Designing a nanobody against TusD, one variant at a time

The target is TusD from Gammaproteobacteria, a subunit of a sulfurtransferase complex. The site is mostly helical, with neighboring strand and loop residues, and it mixes charged side chains with nonpolar ones.

Target sequence: MNYTLVVYGAPYSTQASHSALRLAEALPAQGHRVTTVFFYHDGVHNGSSLMQPPQDEPHLLARWRALHADQQCELLVCVAAAVKRGIHDASEATRHGHEAHALEAPFELTGVGQLLVASQHSDRTVTFAP

The binder is a 120-residue nanobody (VHH), and it starts as: QVQLQESGGGLVQPGGSLRLSCAASGSIESLHLVGWYRQDPGKGRELVALIVRNGRLIYAGSVKGRFTISRDNAKNTVYLEMSSLKPEDTAVYYCNAHDDYSEDLDEPFWGQGTQVTVSS

In silico complex, binder last:
């Protein structure tokens, strides 16, 4: 089955991101695939390339990047929620006159309408709230 | 504030080609989820093709390889090139766009529709 995951909770503040990663990483062994991960609300912080956890904690950013590489899933971040919370890519930073940005490939900014399209093309949509 | 106007529909024989245009009015360069839906009488609208924010294209399985969606940002226009048309492609075709900065999914912009009829 194809899955869309929706992540509402911030990394390192709640279990939402960790739980979503554990599910996504386990799915291939059961013949399933994550096609899209959509980051919304505080979950948009997962898209920050500036995250640097202590050495004794999981590197969630690295795990998301590995998931993208291994399953070829999209990592989509809600642009409205992200820019409100200070998460910009280069294009949005320029648009708003900012000199710095945190969001880089493979994460992509998009509108919440694309979550509906992704969900319609998936067999299941699973939400991870804080 | 944004209006979408479709054109280019008409009657065509099976195997023929048509190009649909969707012209947008107003300042809408932030509209990135744009595309085409179609509707048979008495049925809901079904997805035909979309352009998502990063420029990637999504097609319905029934039209993949036959239809091509494109966008001309300088003209605020989205195109649907239809080839190898079949009677099953007969429908009213609607242009659709979403504002990426809106979190309200209930207010996409729709055109008025253009009829495509494929018959001998």
């Amino acid at each position: 089955m194809n899955y869309t995951l929706v992540v509402y909770g911030a990394p390192y503040s709640t279990q939402a991101s960790h739980s979503a990663l554990r599910l996504a990483e386990a799915l291939p062994a059961q013949g399933h695939r994550v096609t899209t991960v959509f980051f919304y609300h505080d979950g948009v912080h997962n898209g920050s390339s500036l995250m640097q956890p202590p050495q004794d904690e999981p590197h969630l950013l690295a795990r998301w990047r590995a998931l993208h590489a291994d399953q070829q899933c999209e990592l989509l971040v809600c642009v409205a929620a992200a820019v409100k919370r200070g998460i910009h890519d280069a294009s949005e930073a320029t648009r708003h006159g900012h000199e710095a940005h945190a969001l880089e490939a493979p994460f992509e900014l998009t509108g919440v309408g694309q979550l509906l399209v992704a969900s319609q093309h998936s067999d299941r949509t699973v939400t991870f709230a804080p | 504030q944004v209006q979408l106007q479709e054109s280019g529909g008409g009657l065509v024989q099976p195997g023929g080609s048509l190009r649909l245009s969707c012209a947008a009015s107003g300042s809408i360069e932030s509209l990135h989820l744009v595309g085409w839906y179609r509707q048979d009488p008495g049925k809901g609208r079904e997805l035909v093709a979309l352009i998502v924010r990063n420029g990637r294209l999504i097609y319905a399985g029934s039209v993949k390889g036959r239809f091509t969606i494109s966008r001309d940002n300088a003209k605020n226009t989205v195109y649907l090139e239809m080839s190898s048309l079949k009677p099953e492609d007969t429908a009213v075709y609607y242009c659709n766009a979403h504002d990426d900065y809106s979190e309200d999914l209930d207010e996409p912009f729709w055109g008025q529709g253009t009829q495509v009829t494929v018959s001998s």

Numbering runs sequentially along each chain rather than following an antibody scheme. Every structure and binding outcome here is a computational estimate, and none has been measured.

In the starting model, the binder's CDR3 runs past the target's Val79, Lys84, Glu92 and Arg95 and on to Val112 and Leu116. CDR1 touches target Gly113, while CDR2 meets Gln114 and Val117 and makes salt bridges to Glu74 and Glu92. Each variant is built on the running best and compared with it, beginning with this design. Substitutions always refer to the binder.

1. His32 to Tyr in CDR1, with Asp100 to Glu and Glu107 to Asp in CDR3, leaves predicted binding essentially unchanged. The binder settles into a shifted pose in which Tyr32 lies against target Val79, Glu92 and Leu109, where the histidine had no stable partner. Glu100 trades the aspartate's contact with target Gly111 for a salt bridge to Arg95, but also brings its negative charge close to Glu92. Position 107 makes no lasting contact either way. The binder's Tyr101 loses target Val79 and its Leu50 loses Val117, so gains and losses plausibly cancel. The starting design remains the running best.

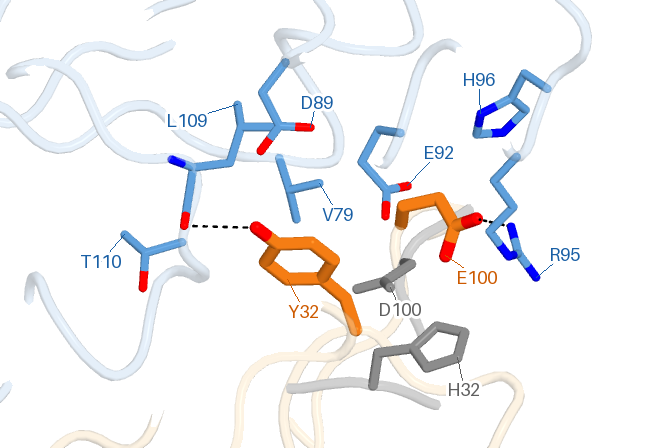
Asp100 to Glu and His32 to Tyr near target Val79, Glu92, Arg95 and Leu109, with the old binder overlaid on the new pose, old side chains in gray, new ones in orange and target residues in blue. The close-ups each come from a single predicted structure, whose polar contacts are dashed; the text follows the consensus of the predictions, so the two can differ.

2. Asp100 to Tyr, on its own, is predicted to boost binding. The aspartate rested only against target Gly111. Tyrosine keeps that contact, extends over Val79 and Thr110, and hydrogen bonds to the backbone of Leu109. The likely benefit is a longer side chain that covers this patch and offers a hydrogen bond donor, with no negative charge near target Glu92. The gain comes even though the binder's Arg53 gives up its salt bridge to Glu92. Tyr100 is carried forward.

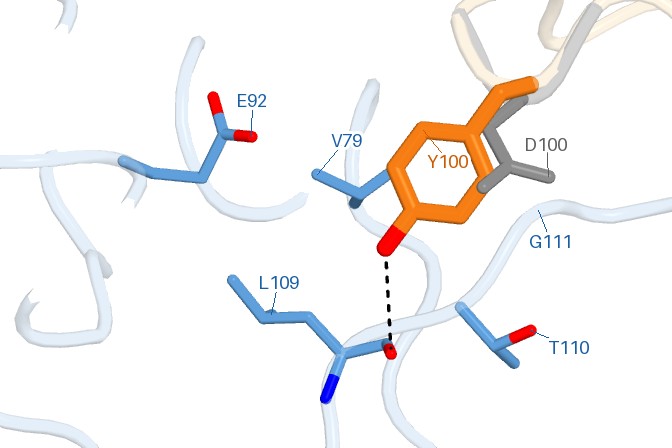
Asp100 to Tyr, with target Val79, Glu92, Leu109, Thr110 and Gly111.

3. Combining Leu33 to Phe in CDR1 with Tyr101 to Ile and Leu105 to Trp in CDR3 is computed to be strongly unfavorable. The variant cannot be placed reliably on the target, so there are no new contacts to read. In the running best, Leu33 sits against target Gly113 and Gln114, Leu105 against Val112 and Leu116, and Tyr101 lies on Val79 while hydrogen bonding to Glu92 and Arg95. Isoleucine cannot make those side-chain bonds, and the larger rings may crowd the helix, but the causes cannot be separated. Nothing is kept.

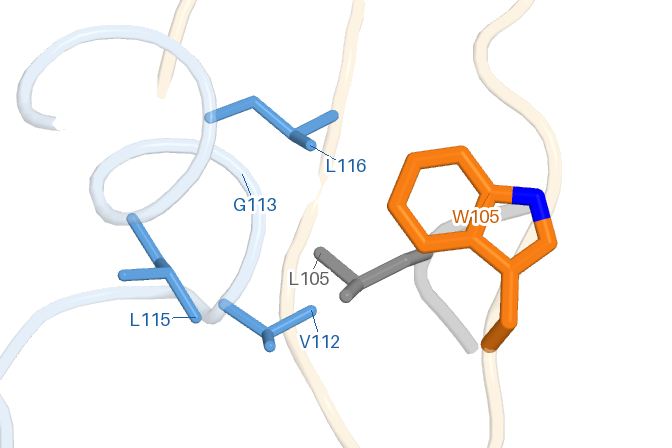
Leu105 to Trp, with the variant overlaid on the earlier design's pose beside target Val112, Gly113, Leu115 and Leu116.

4. With Ile58 to Val in CDR2 and Tyr101 to Asp, predicted binding is sharply reduced. Again no dependable pose emerges. Ile58 only grazed target Val117, which makes position 101 the likelier cause, though this variant does not isolate it. Aspartate lacks the ring that covers target Val79, and it would put a negative charge near Glu92. The running best stands.

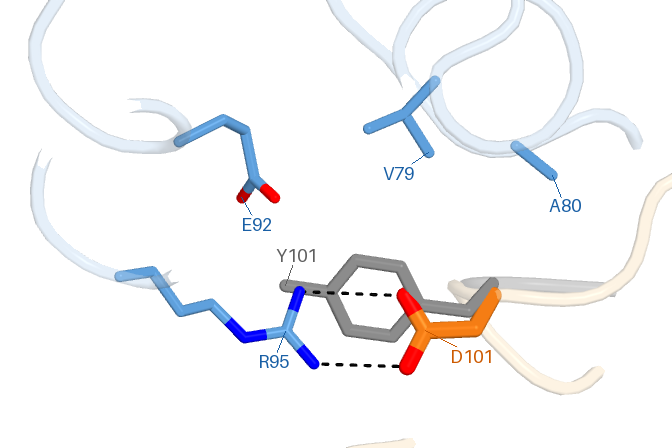
Tyr101 to Asp, with target Val79, Ala80, Glu92 and Arg95.

5. His32 to Glu together with Leu50 to Trp in CDR2 is predicted to boost binding greatly. His32 merely leaned on target Gly111, whereas Glu32 hydrogen bonds to the Gly111 backbone and to Gln114, and also touches Gly113. A carboxylate suits the start of a helix, where backbone NH groups are often left without partners. Leu50 hardly reached the target, but the broad tryptophan ring spreads across Leu116, Val117 and Gln120. Nearby, the binder's Leu33 gains target Leu116 and its Ile58 settles against Val117 and His121, although Tyr100 loses its hydrogen bond to Leu109. Either substitution could account for much of the gain, and both go into the running best.

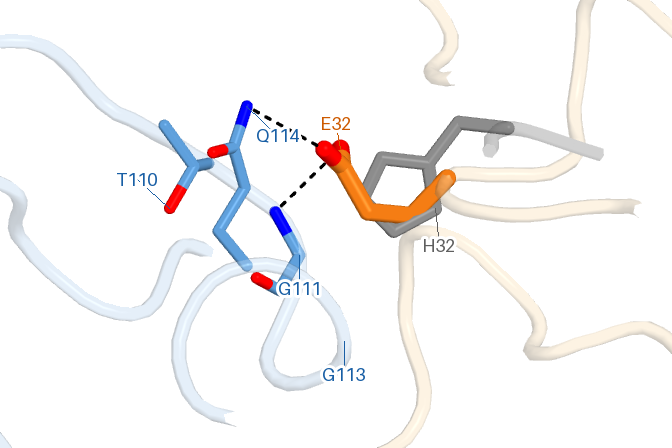
His32 to Glu, with target Thr110, Gly111, Gly113 and Gln114.

6. Predicted binding is improved by Arg56 to Leu in CDR2 plus Tyr100 to Arg and Asp104 to Thr in CDR3. Arg100 keeps the contact with target Val79 and restores the hydrogen bond to the Leu109 backbone, while giving up the tyrosine's contacts with Thr110 and Gly111. Arginine, like tyrosine, has both reach and a donor group. Positions 56 and 104 are marginal to the interface before and after. Elsewhere, the binder's Glu32 exchanges target Gly113 for Thr110, and its Val52 picks up Gln114. Position 100 shows the clearest local change, but the credit belongs to the set, and all three are kept.

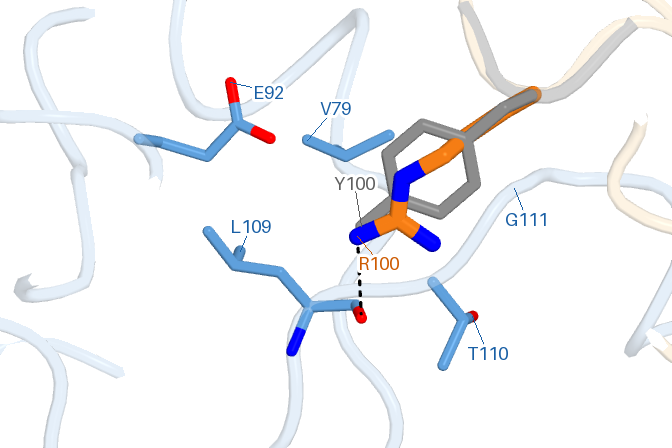
Tyr100 to Arg, with target Val79, Glu92, Leu109, Thr110 and Gly111.

7. The single substitution Leu33 to Ile is predicted to diminish binding. Both isomers contact target Gly113, Leu116 and Val117, and the only loss is between the binder's Val52 and target Gln114, so the contacts explain little. Isoleucine branches closer to the backbone and may fit less comfortably against the helix. Leu33 stays.

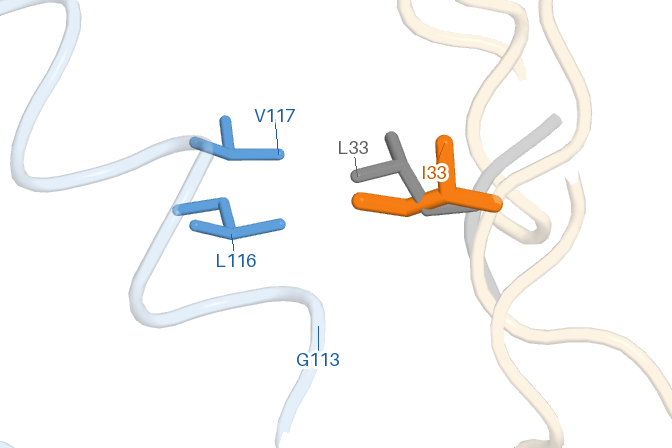
Leu33 to Ile, with target Gly113, Leu116 and Val117.

8. Tyr101 to Glu, also made alone, is computed to be unfavorable. Glutamate forms a salt bridge with target Arg95, but the tyrosine's packing against Val79, Glu92 and Arg95 disappears, as does its hydrogen bond to Glu92. The binder's Val52 also slips off target Gln114. A charge pair apparently cannot replace a ring that covers the surface and carries a hydroxyl able to engage both an acid and a base. The tyrosine is retained.

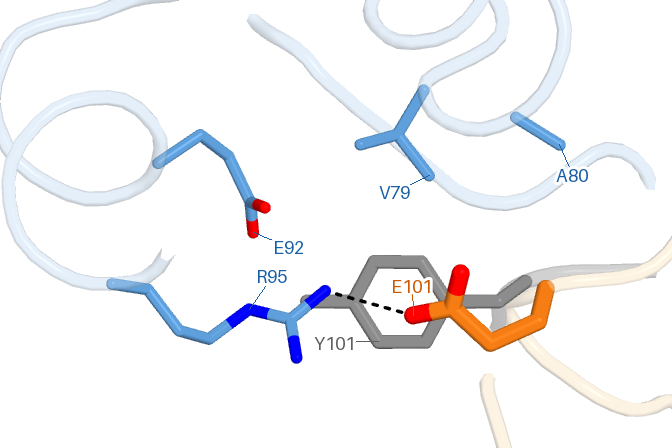
Tyr101 to Glu, with target Val79, Ala80, Glu92 and Arg95.

9. When Leu33 to Asn is paired with Glu103 to Phe in CDR3, predicted binding is heavily reduced. The shorter, polar Asn33 only brushes target Gly113 and leaves Leu116 and Val117. Phe103 preserves the backbone hydrogen bond to target Tyr40 and the contact with Ala80, but it can only lie against Lys84, where glutamate made a salt bridge. The binder's Trp50 also loses target Gln120, and Arg100 its bond to Leu109. Both the lost nonpolar packing and the lost charge pair may matter, and the variant is dropped.

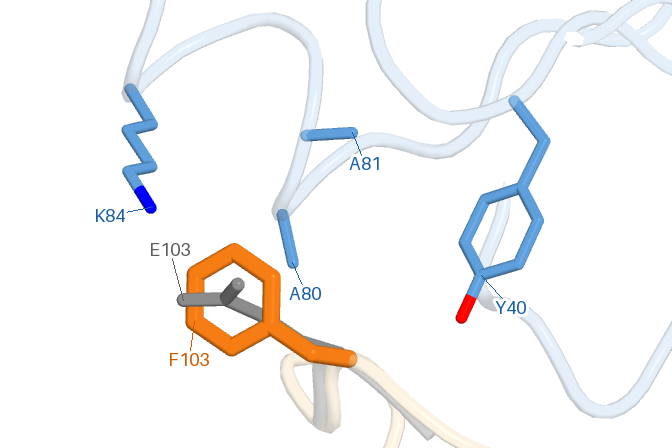
Glu103 to Phe, with target Tyr40, Ala80, Ala81 and Lys84.

10. Trp50 to Tyr, with Ser102 to Leu and Leu105 to Val in CDR3, is predicted to diminish binding substantially. The smaller ring of Tyr50 just skims target Leu116, Val117 and Gln120. Val105 holds Val112 but falls short of Leu116, and the binder's Leu33 loses Leu116 too. Position 102 stays at the fringe despite its added bulk. Uncovering target Leu116 from several sides probably outweighs a new salt bridge from the binder's Arg100 to Glu92. The running best is unchanged.

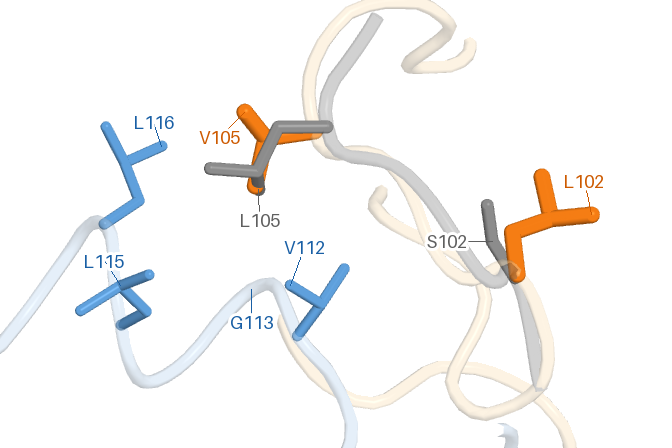
Leu105 to Val and Ser102 to Leu, with target Val112, Gly113, Leu115 and Leu116 drawn.

11. Leu33 to Ser with Ser102 to Val is computed to be highly unfavorable. Serine keeps no stable hold on the target Gly113, Leu116 and Val117 patch that leucine covered, and the binder's Trp50 comes away from Gln120. Val102 makes only glancing contact with target Cys78, Ala80 and Val112. The gap left at position 33 is the more plausible cause. Neither substitution is kept.

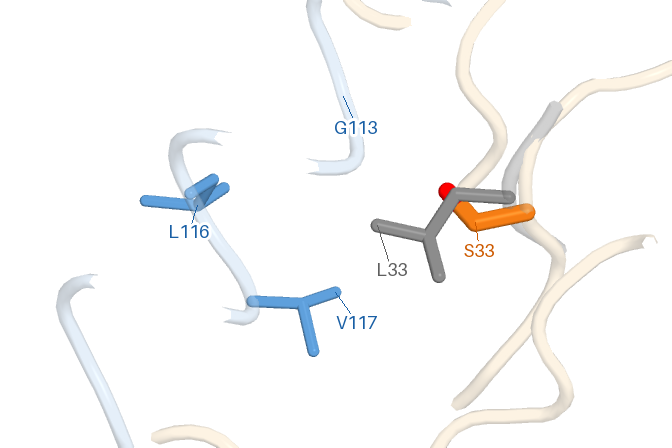
Leu33 to Ser, with target Gly113, Leu116 and Val117.

12. Three CDR3 substitutions, Arg100 to Tyr, Tyr101 to Asn and Glu103 to Asp, leave predicted binding much reduced. Tyr100 returns to target Val79, Thr110 and Gly111, without the bond to Leu109. Asp103 reproduces the glutamate's contacts, including the salt bridge to target Lys84. Asn101, however, scarcely reaches Val79, Ala80 and Arg95 and makes none of the tyrosine's hydrogen bonds. Since Tyr100 has served in an earlier running best, position 101 is the main suspect. The variant is set aside.

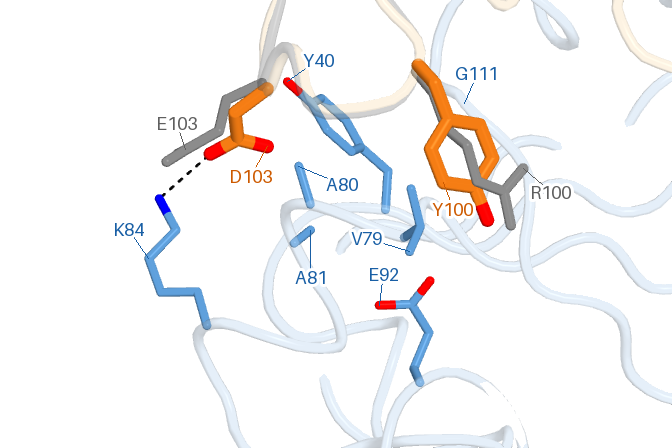
Glu103 to Asp and Arg100 to Tyr, with target Tyr40, Val79, Ala80, Lys84, Glu92 and Gly111.

13. Asn54 to Ala in CDR2 along with Tyr101 to Leu is predicted to diminish binding severely. The modelled complex is too uncertain to interpret. Asn54 had only a faint contact with target Gln114, whereas leucine at 101 removes the hydroxyl available to Glu92 and Arg95. This suggests that nonpolar bulk alone is not enough there, though the alanine may contribute. Neither is carried forward.

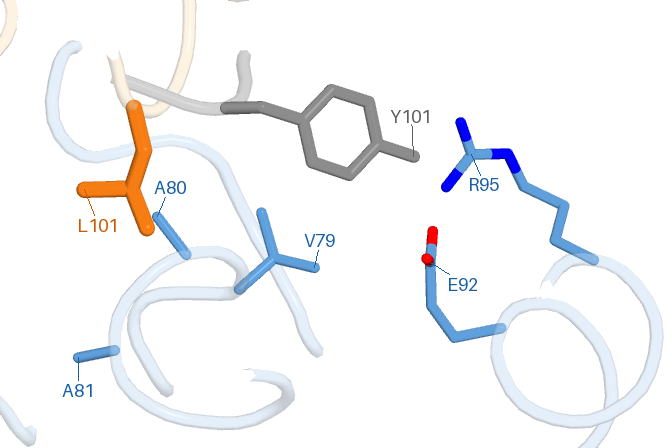
Tyr101 to Leu, with the variant overlaid on the earlier design's pose beside target Val79, Ala80, Glu92 and Arg95.

14. Predicted binding is greatly reduced by Leu33 to Thr with Leu56 to Phe and Ile58 to Phe. Thr33 retains target Gly113 but misses Leu116 and Val117. The new CDR2 rings do find the helix, Phe56 at Val117 and His121, and Phe58 at Gln120 and His121. Meanwhile the binder's Glu32 and Arg100 lose their hydrogen bonds to target Gln114 and Leu109, though Arg100 pairs with Glu92. Extra packing at the edge seems unable to repay losses at the center, so the running best holds.

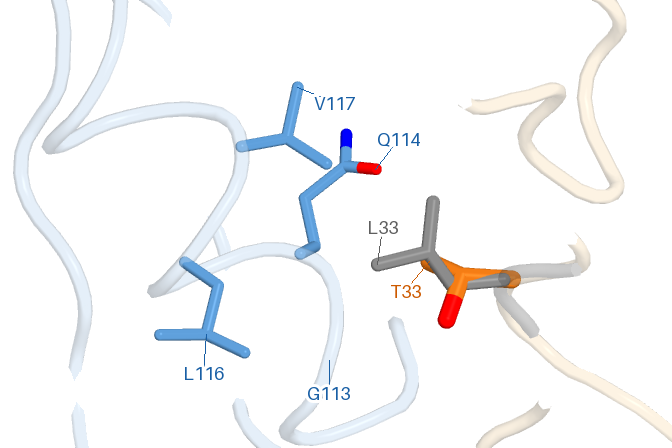
Leu33 to Thr, with target Gly113, Gln114, Leu116 and Val117.

15. Glu103 to Asn with Leu105 to Met is computed to be unfavorable. Asn103 keeps the backbone hydrogen bond to target Tyr40, which needs no particular side chain, but loses Ala80 and the Lys84 salt bridge. Met105 maintains the leucine's contacts with target Val112 and Leu116 and adds Leu115. The losses at 103 are therefore the likelier explanation, and this pair is not adopted.

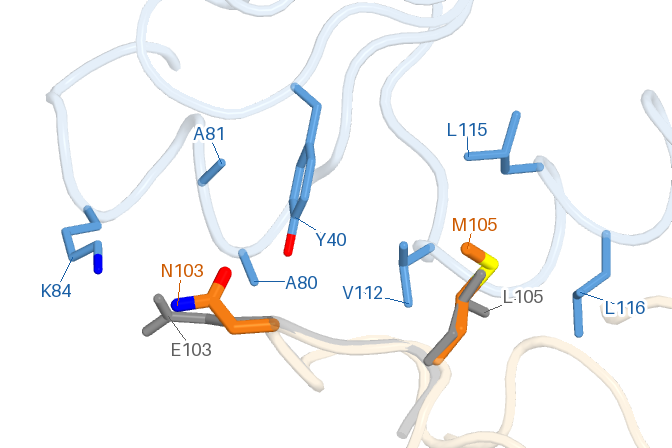
Glu103 to Asn and Leu105 to Met, with target Tyr40, Ala80, Lys84, Val112, Leu115 and Leu116.

The best design overall is variant 6, with a confidently modelled interface and predicted binding far above the starting design's. It carries His32 to Glu, Leu50 to Trp, Arg56 to Leu, Asp100 to Arg and Asp104 to Thr.

Final sequence: QVQLQESGGGLVQPGGSLRLSCAASGSIESLELVGWYRQDPGKGRELVAWIVRNGLLIYAGSVKGRFTISRDNAKNTVYLEMSSLKPEDTAVYYCNAHDRYSETLDEPFWGQGTQVTVSS

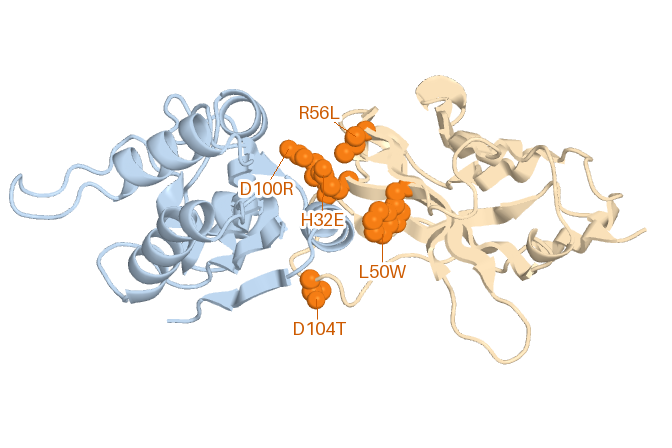
The whole final complex, with the target in pale blue, the binder in pale orange and the side chains that differ from the start as orange spheres.

The predictions favor a binder that covers the target helix around Leu116 and Val117 with well-fitted nonpolar side chains: leucine at 33, tryptophan at 50 and something with leucine's reach at 105, supported by Ile58. They also favor polar anchors beside that patch. These are glutamate at 32 for target Gly111 and Gln114, a long donor such as arginine or tyrosine at 100 for Val79 and the Leu109 backbone, tyrosine at 101 for Val79, Glu92 and Arg95, and an acid at 103 for Lys84.

The changes to avoid, on these predictions, are replacing Leu33 or Tyr101, shrinking positions 50 and 105, and removing the charge at 103. The evidence is firmest for Leu33 and Tyr101, where single substitutions confirm the pattern, while the rest is inferred from combined changes. A new salt bridge or extra bulk at the rim is not predicted to make up for lost packing at these positions.